The starting design is an 85-residue helical minibinder that lies against a mostly helical surface of its target, a DUF3969 family protein from Paenibacillaceae.

Target sequence: MGIIINFKIEISDKEEIEAFYSILILGCITAIKEELLTWDQAEERLFSPITLAKIEKLNLHSTLKEITNQGMMELNLLQQLNLRRYDKVMHEIEKRLKTFIMEQKISEGQWIHWIK

Starting binder sequence: MKLTAQEKFEALYKAAKKAMKVLKKLNKEEYKVKGKIYTEDGVIDAIFEILKLARNADDKDFDEIIKKGDEFIEEIIEEDKKEKQ

Predicted complex (target, then binder):
């Protein structure tokens, strides 16, 4: 008889969702670059067509919409064919993501718990 | 036997992945698909546009976009079968 462990993240504020998701994407990209995770593994967990459709419905900041809707699927496809274009797109996505996170000026001084 | 929209899109995306592998194997300067001539980047852009259209399609347009996208992608995959080989 197995033990089931549930882990839930619940965020209701749009800016906090954007902060969480952008940090998650950046961490995932870093893991892929370090060969700790394959693109297929990341896709199955975070960037599947189903997951991306759910993210689209949140209507997040346009920068995140562009990164997730096109960038994530495009990178997996490019990796299989055109590594030069893959590297260029990856670099641009990292740059845009880091700039987005910095410009969001994620709030501090308040206890905001993403894990429930 | 009926596939959901989600399953149809996932199948299209998997076909696109296979097409990318075929394009790498063929390694041509130009590809003729549906009567048009593309560079490698042009085929990649066309596949990306197909996926974008399918993701954004209204319910009434979805099946046609999937069908046309699959036909485009399958023609690329079939090129591998025609290669001498």

From the binder's first helix, F9, Y13 and M20 cover a nonpolar strip formed by target P49, M73, L77 and L81, while K17 forms salt bridges with target D40 and E43. From the second helix, I44 and F48 meet the target leucines around L78, and D41 and D45 pair with target R85. All structures and outcomes here are computed, so they are plausible predictions that no experiment has checked.

Each candidate makes substitutions in the binder and is compared with the reference, the best design so far, which is initially the starting design.

What does F48I do in the second helix?

Prediction: F48I is predicted to impair binding. In the reference, the ring lies against target E74, L77 and L78. The candidate has no reliable pose, so its contacts are unknown, but a shorter, branched isoleucine probably covers that patch less well.

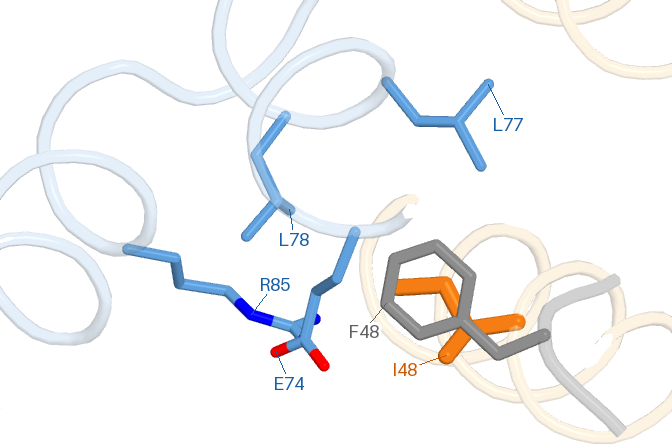
F48I is shown near target E74, L77 and L78, with the old side chain gray, the new one orange and target residues blue. These views use one predicted model apiece and draw its polar contacts as dashes; the text counts only contacts that most of the models share.

How does L23I/K52Q compare?

Prediction: L23I/K52Q comes out far behind in the prediction. Binder L23 touches target L81 and binder K52 touches target Q70, but their replacements cannot be placed with confidence. Either the altered branching or the lost charge could be responsible.

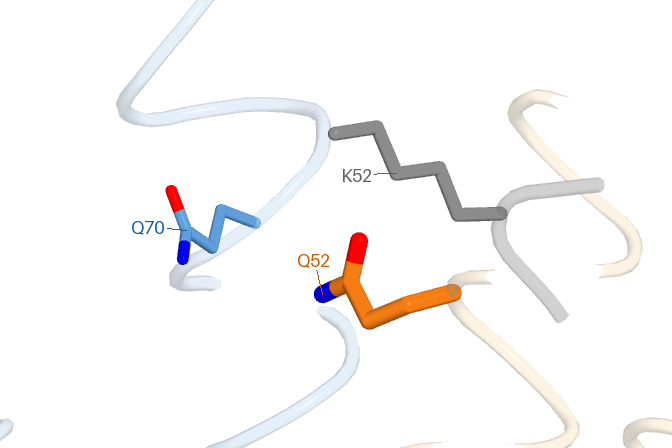
K52Q is shown beside target Q70.

What follows from K17R/K21H in the first helix?

Prediction: Predicted affinity falls sharply with K17R/K21H. Binder K17 pairs with target D40 and E43 and rests on L77, whereas binder K21 only grazes target Q80. Arginine keeps the charge, yet its broader tip may fit poorly. The new pose is uncertain, and the histidine may also contribute.

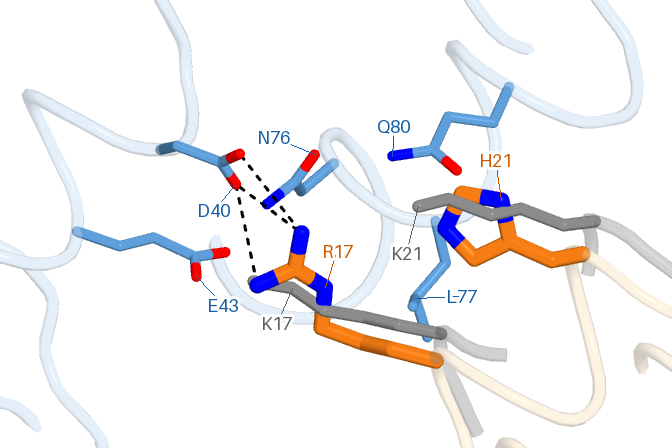
K17R/K21H is shown with target D40, E43, L77 and Q80.

How does Y13R/F48Y fare?

Prediction: Y13R/F48Y brings a large predicted loss. Binder Y13 hydrogen-bonds to target E43 and lies over P49, M73 and L77. Arginine gives up that aromatic surface, while tyrosine at 48 adds a hydroxyl near the target leucines. Both could disturb packing, though no dependable pose confirms it.

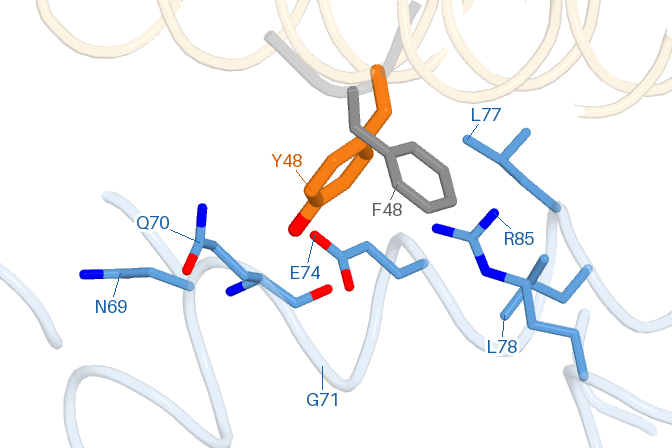
F48Y is laid onto the reference pose, near target E74, L77 and L78.

What is the effect of M20V/D45G?

Prediction: M20V/D45G is predicted to bind much worse, and its placement is unresolved. Binder M20 reaches target L77 and L81, which valine may be too short to do. Glycine removes the charge that binder D45 offers target R85, and it also tends to weaken helices.

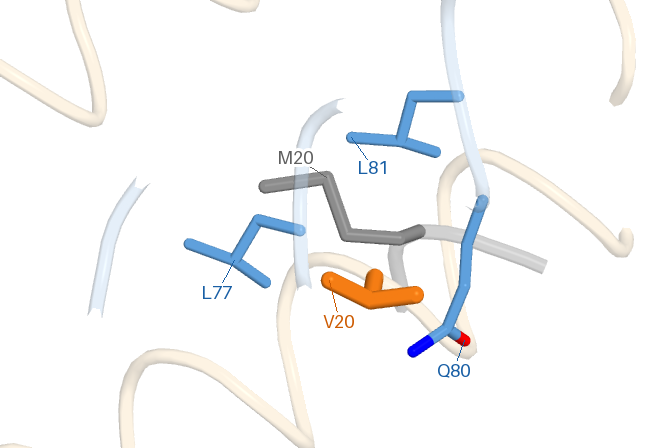
M20V is shown with target L77, Q80 and L81.

What happens with L23Y alone?

Prediction: L23Y is predicted to impair binding severely. The leucine it replaces sits against target L81. The new contacts cannot be read reliably, but the result suggests that a large, rigid ring with a polar tip is a poor match here.

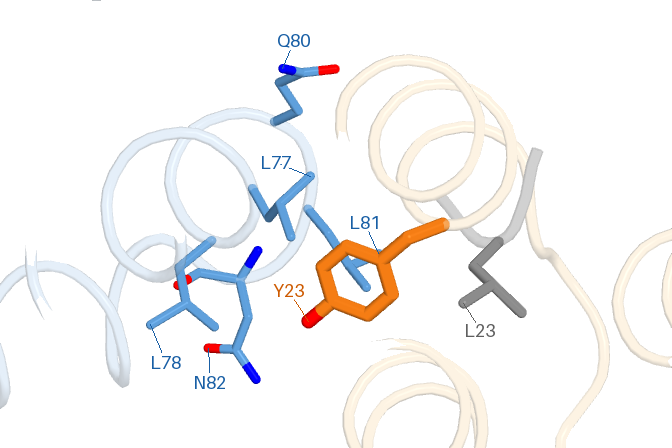
L23Y is overlaid on the reference pose, near target Q80, L81 and N82.

Where does K21R/D45W stand?

Prediction: K21R/D45W falls far behind in the prediction, without a settled pose. Binder K21 makes only glancing contact with target Q80, while binder D45 forms a salt bridge with target R85. Trading that acid for a bulky neutral ring is a plausible cause, although it is not tested alone.

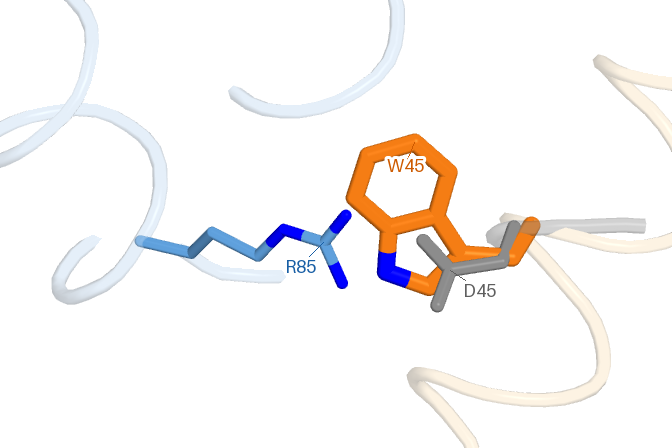
D45W is laid onto the reference pose beside target R85.

What does K24H change?

Prediction: K24H gives a large predicted loss. Binder K24 only brushes target Q80 and L81, and the candidate cannot be positioned reliably. The contacts do not explain a drop of this size.

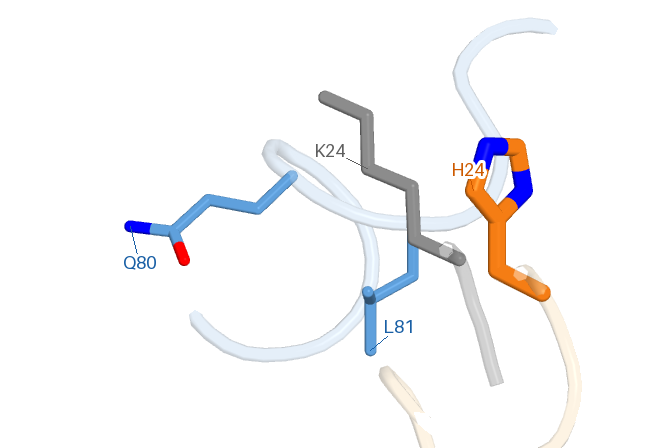
K24H is shown next to target Q80 and L81.

How does the binder respond to Q6A/D45R?

Prediction: With Q6A/D45R, predicted affinity drops steeply and the pose becomes uncertain. Alanine offers less surface to target I50 than binder Q6 does. Arginine at 45 puts a positive charge where an acid pairs with target R85, which may turn attraction into repulsion.

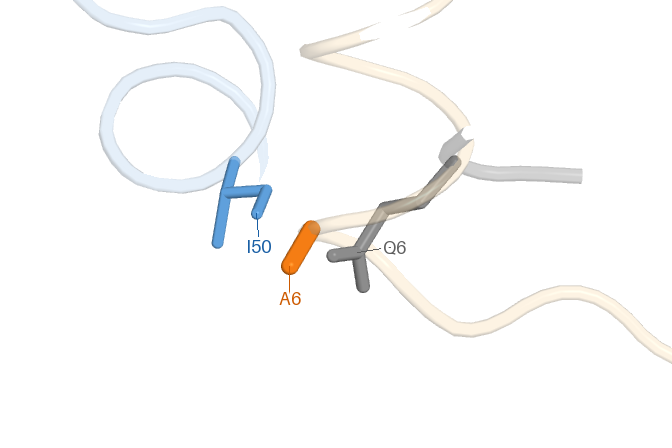
Q6A is overlaid on the reference pose beside target I50.

What comes of E10K/R55G?

Prediction: E10K/R55G is predicted to bind far worse, with no clear placement. Binder E10 lies against target P49 and I50, and binder R55 hydrogen-bonds to target N69 and the backbone of L52. Glycine has no side chain to make those bonds, though the charge reversal at 10 may matter too.

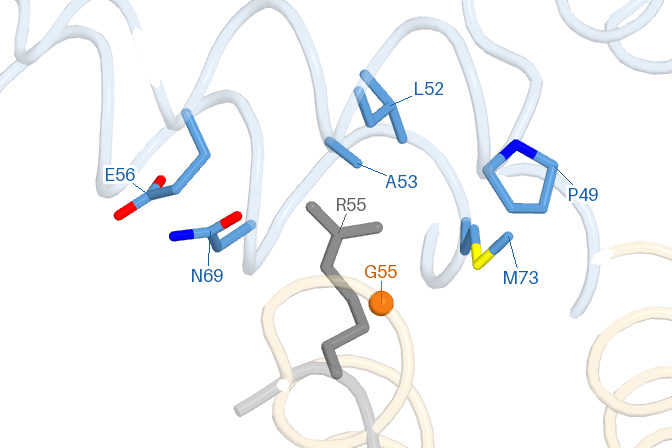
R55G is shown with target L52, E56 and N69.

How does Q6W/F48Q compare?

Prediction: Q6W/F48Q produces a large predicted loss. Position 6, beside target I50, becomes much bulkier, and a polar amide replaces the ring against target L77 and L78. The new contacts are unknown, but poorer coverage of those leucines would agree with F48I.

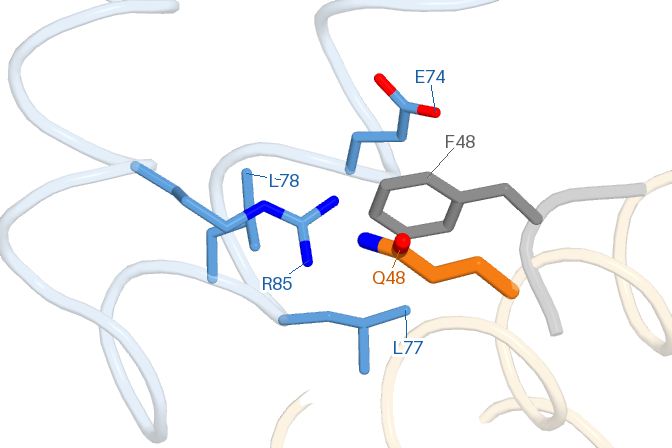
F48Q is shown near target E74, L77 and L78.

What does E10R/Y13A do?

Prediction: E10R/Y13A comes out behind in the prediction, with an unreliable pose. Both original residues touch target P49, and alanine removes the ring along with the hydroxyl that bonds to target E43. The contacts do not explain why so deep a cut costs less than several milder substitutions.

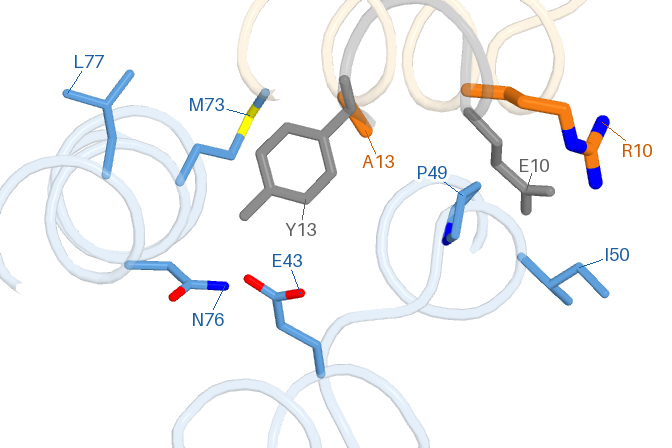
E10R/Y13A is shown with target E43, P49, I50, M73 and L77.

What is the result of Q6E/E40Y?

Prediction: Q6E/E40Y is predicted to impair binding greatly. It introduces a charge next to nonpolar target I50 and a large ring where binder E40 meets target L81. Either might be unfavorable, and there is no trustworthy pose to help separate them.

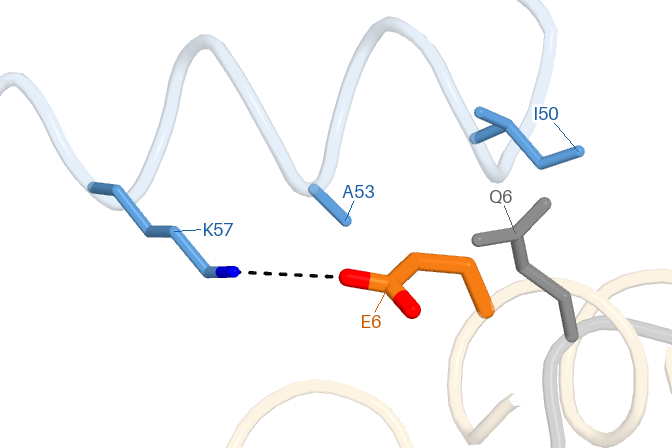
Q6E is shown near target I50, A53 and K57.

How does L23Y/F48R fare?

Prediction: L23Y/F48R is predicted to bind much worse, so the starting design remains the reference. L23Y, beside target L81, already gives a large predicted loss alone. Arginine at 48 seems ill suited to target L77 and L78, but its share is unknown and the pose is unresolved.

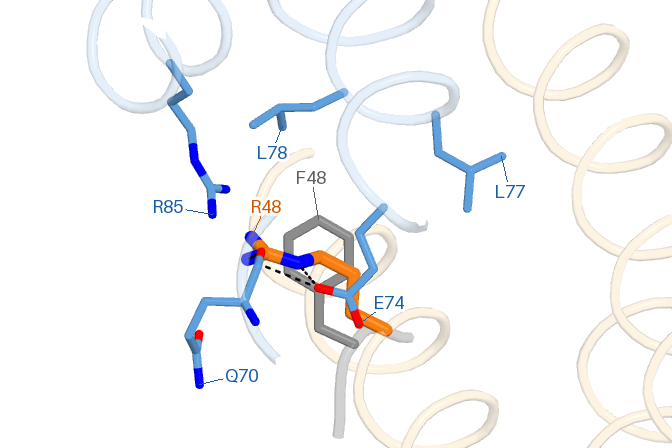
F48R is shown with target E74, L77 and L78.

What happens with Q6L alone?

Prediction: Q6L is predicted to improve binding, and this candidate becomes the reference. Leucine keeps the contact with target I50 and also reaches A53, so a medium-sized nonpolar side chain probably suits this patch better than an amide. Elsewhere, binder A16 meets target L77 and binder M20 meets target Q80, while binder R55 loses its hydrogen bond to the backbone of target L52.

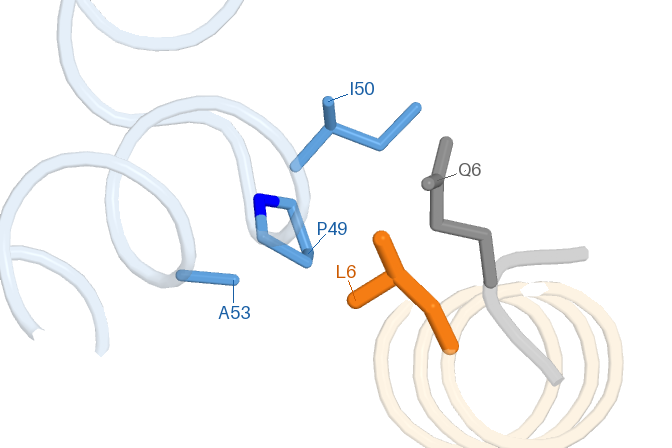
Q6L is shown with target P49, I50 and A53.

What follows from adding E10N/A16Q?

Prediction: Predicted affinity falls sharply with E10N/A16Q, and neither substitution is kept. Binder A16 sits close to target L77, where glutamine may lack room. Asparagine shortens the side chain lying on target P49 and I50. With the pose uncertain, both explanations remain open.

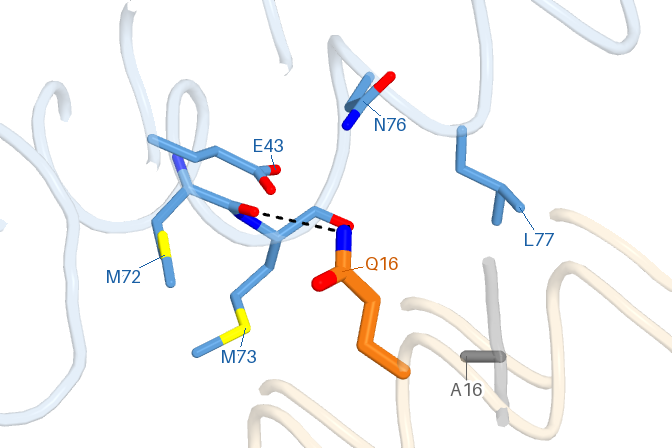
A16Q is shown near target M73, N76 and L77.

Where does L23M/E75D stand?

Prediction: L23M/E75D comes out ahead in the prediction and joins Q6L in the reference. Methionine preserves the contact with target L81, and binder K21 now rests against target Q80. A flexible, unbranched chain may adapt here better than leucine, isoleucine or tyrosine. Binder position 75, in the third helix, has no consistent target contact before or after, but an indirect contribution cannot be excluded.

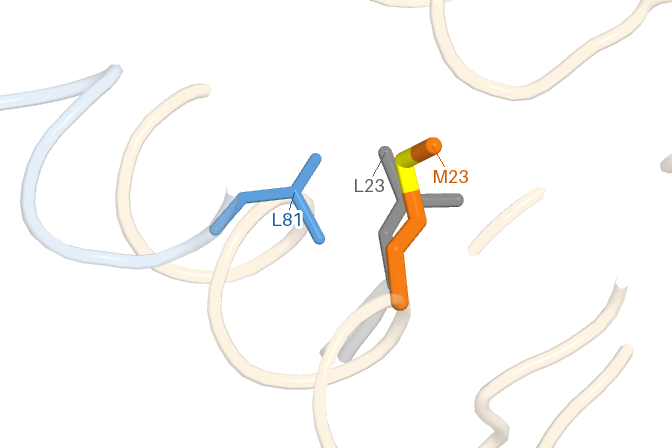
L23M is shown beside target L81.

What is the effect of E40Q/R55K?

Prediction: E40Q/R55K gives a predicted gain and is carried forward. Binder Q40 stays against target L81 and adds a hydrogen bond to N82 in a target loop. Binder K55 keeps the hydrogen bond to target N69, lies along A53, E56 and M73, and forms a salt bridge with E56. Both substitutions find new polar partners, so either may contribute. Among other shifts, binder L51 gains contact with target M73 as binder F9 loses it, and binder A16 leaves target L77.

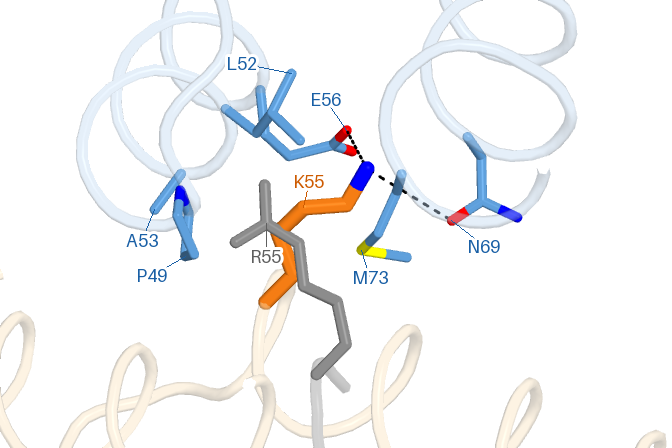
R55K is shown with target A53, E56, N69 and M73.

The best design overall carries Q6L/L23M/E40Q/R55K/E75D. It is predicted to bind far better than the starting design, and its interface is modelled with confidence.

Final binder sequence: MKLTALEKFEALYKAAKKAMKVMKKLNKEEYKVKGKIYTQDGVIDAIFEILKLAKNADDKDFDEIIKKGDEFIEDIIEEDKKEKQ

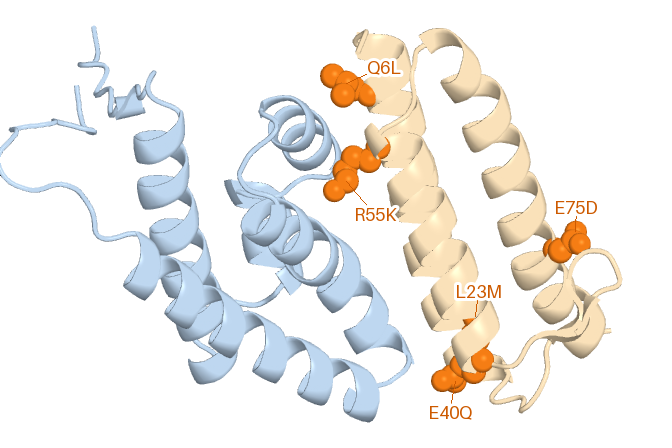
The whole final complex is shown with the target pale blue, the binder pale orange and the side chains that differ from the start as orange spheres.

Against this target, the predictions favor a closely fitted nonpolar core. Binder Y13 covers target P49, M73 and L77 while hydrogen-bonding to E43, and binder M20, I44 and F48 surround target L77, L78 and L81. Toward the ends of this strip, they favor leucine at binder position 6 against target I50 and, less certainly, methionine at 23 against target L81. Only Q6L has a predicted gain established on its own.

Around the core, the predictions favor matched polar partners: binder K17 for target D40 and E43, acids at binder 41 and 45 for target R85, glutamine at 40 for target N82, and lysine at 55 for target E56 and N69.

The clearest things to avoid, each a predicted loss alone, are isoleucine at binder position 48, tyrosine at 23 and histidine at 24. Paired substitutions also argue, more tentatively, against removing the ring at 13 or the acid at 45, replacing E10 or K17, enlarging A16, shortening M20, or placing polar groups at 48.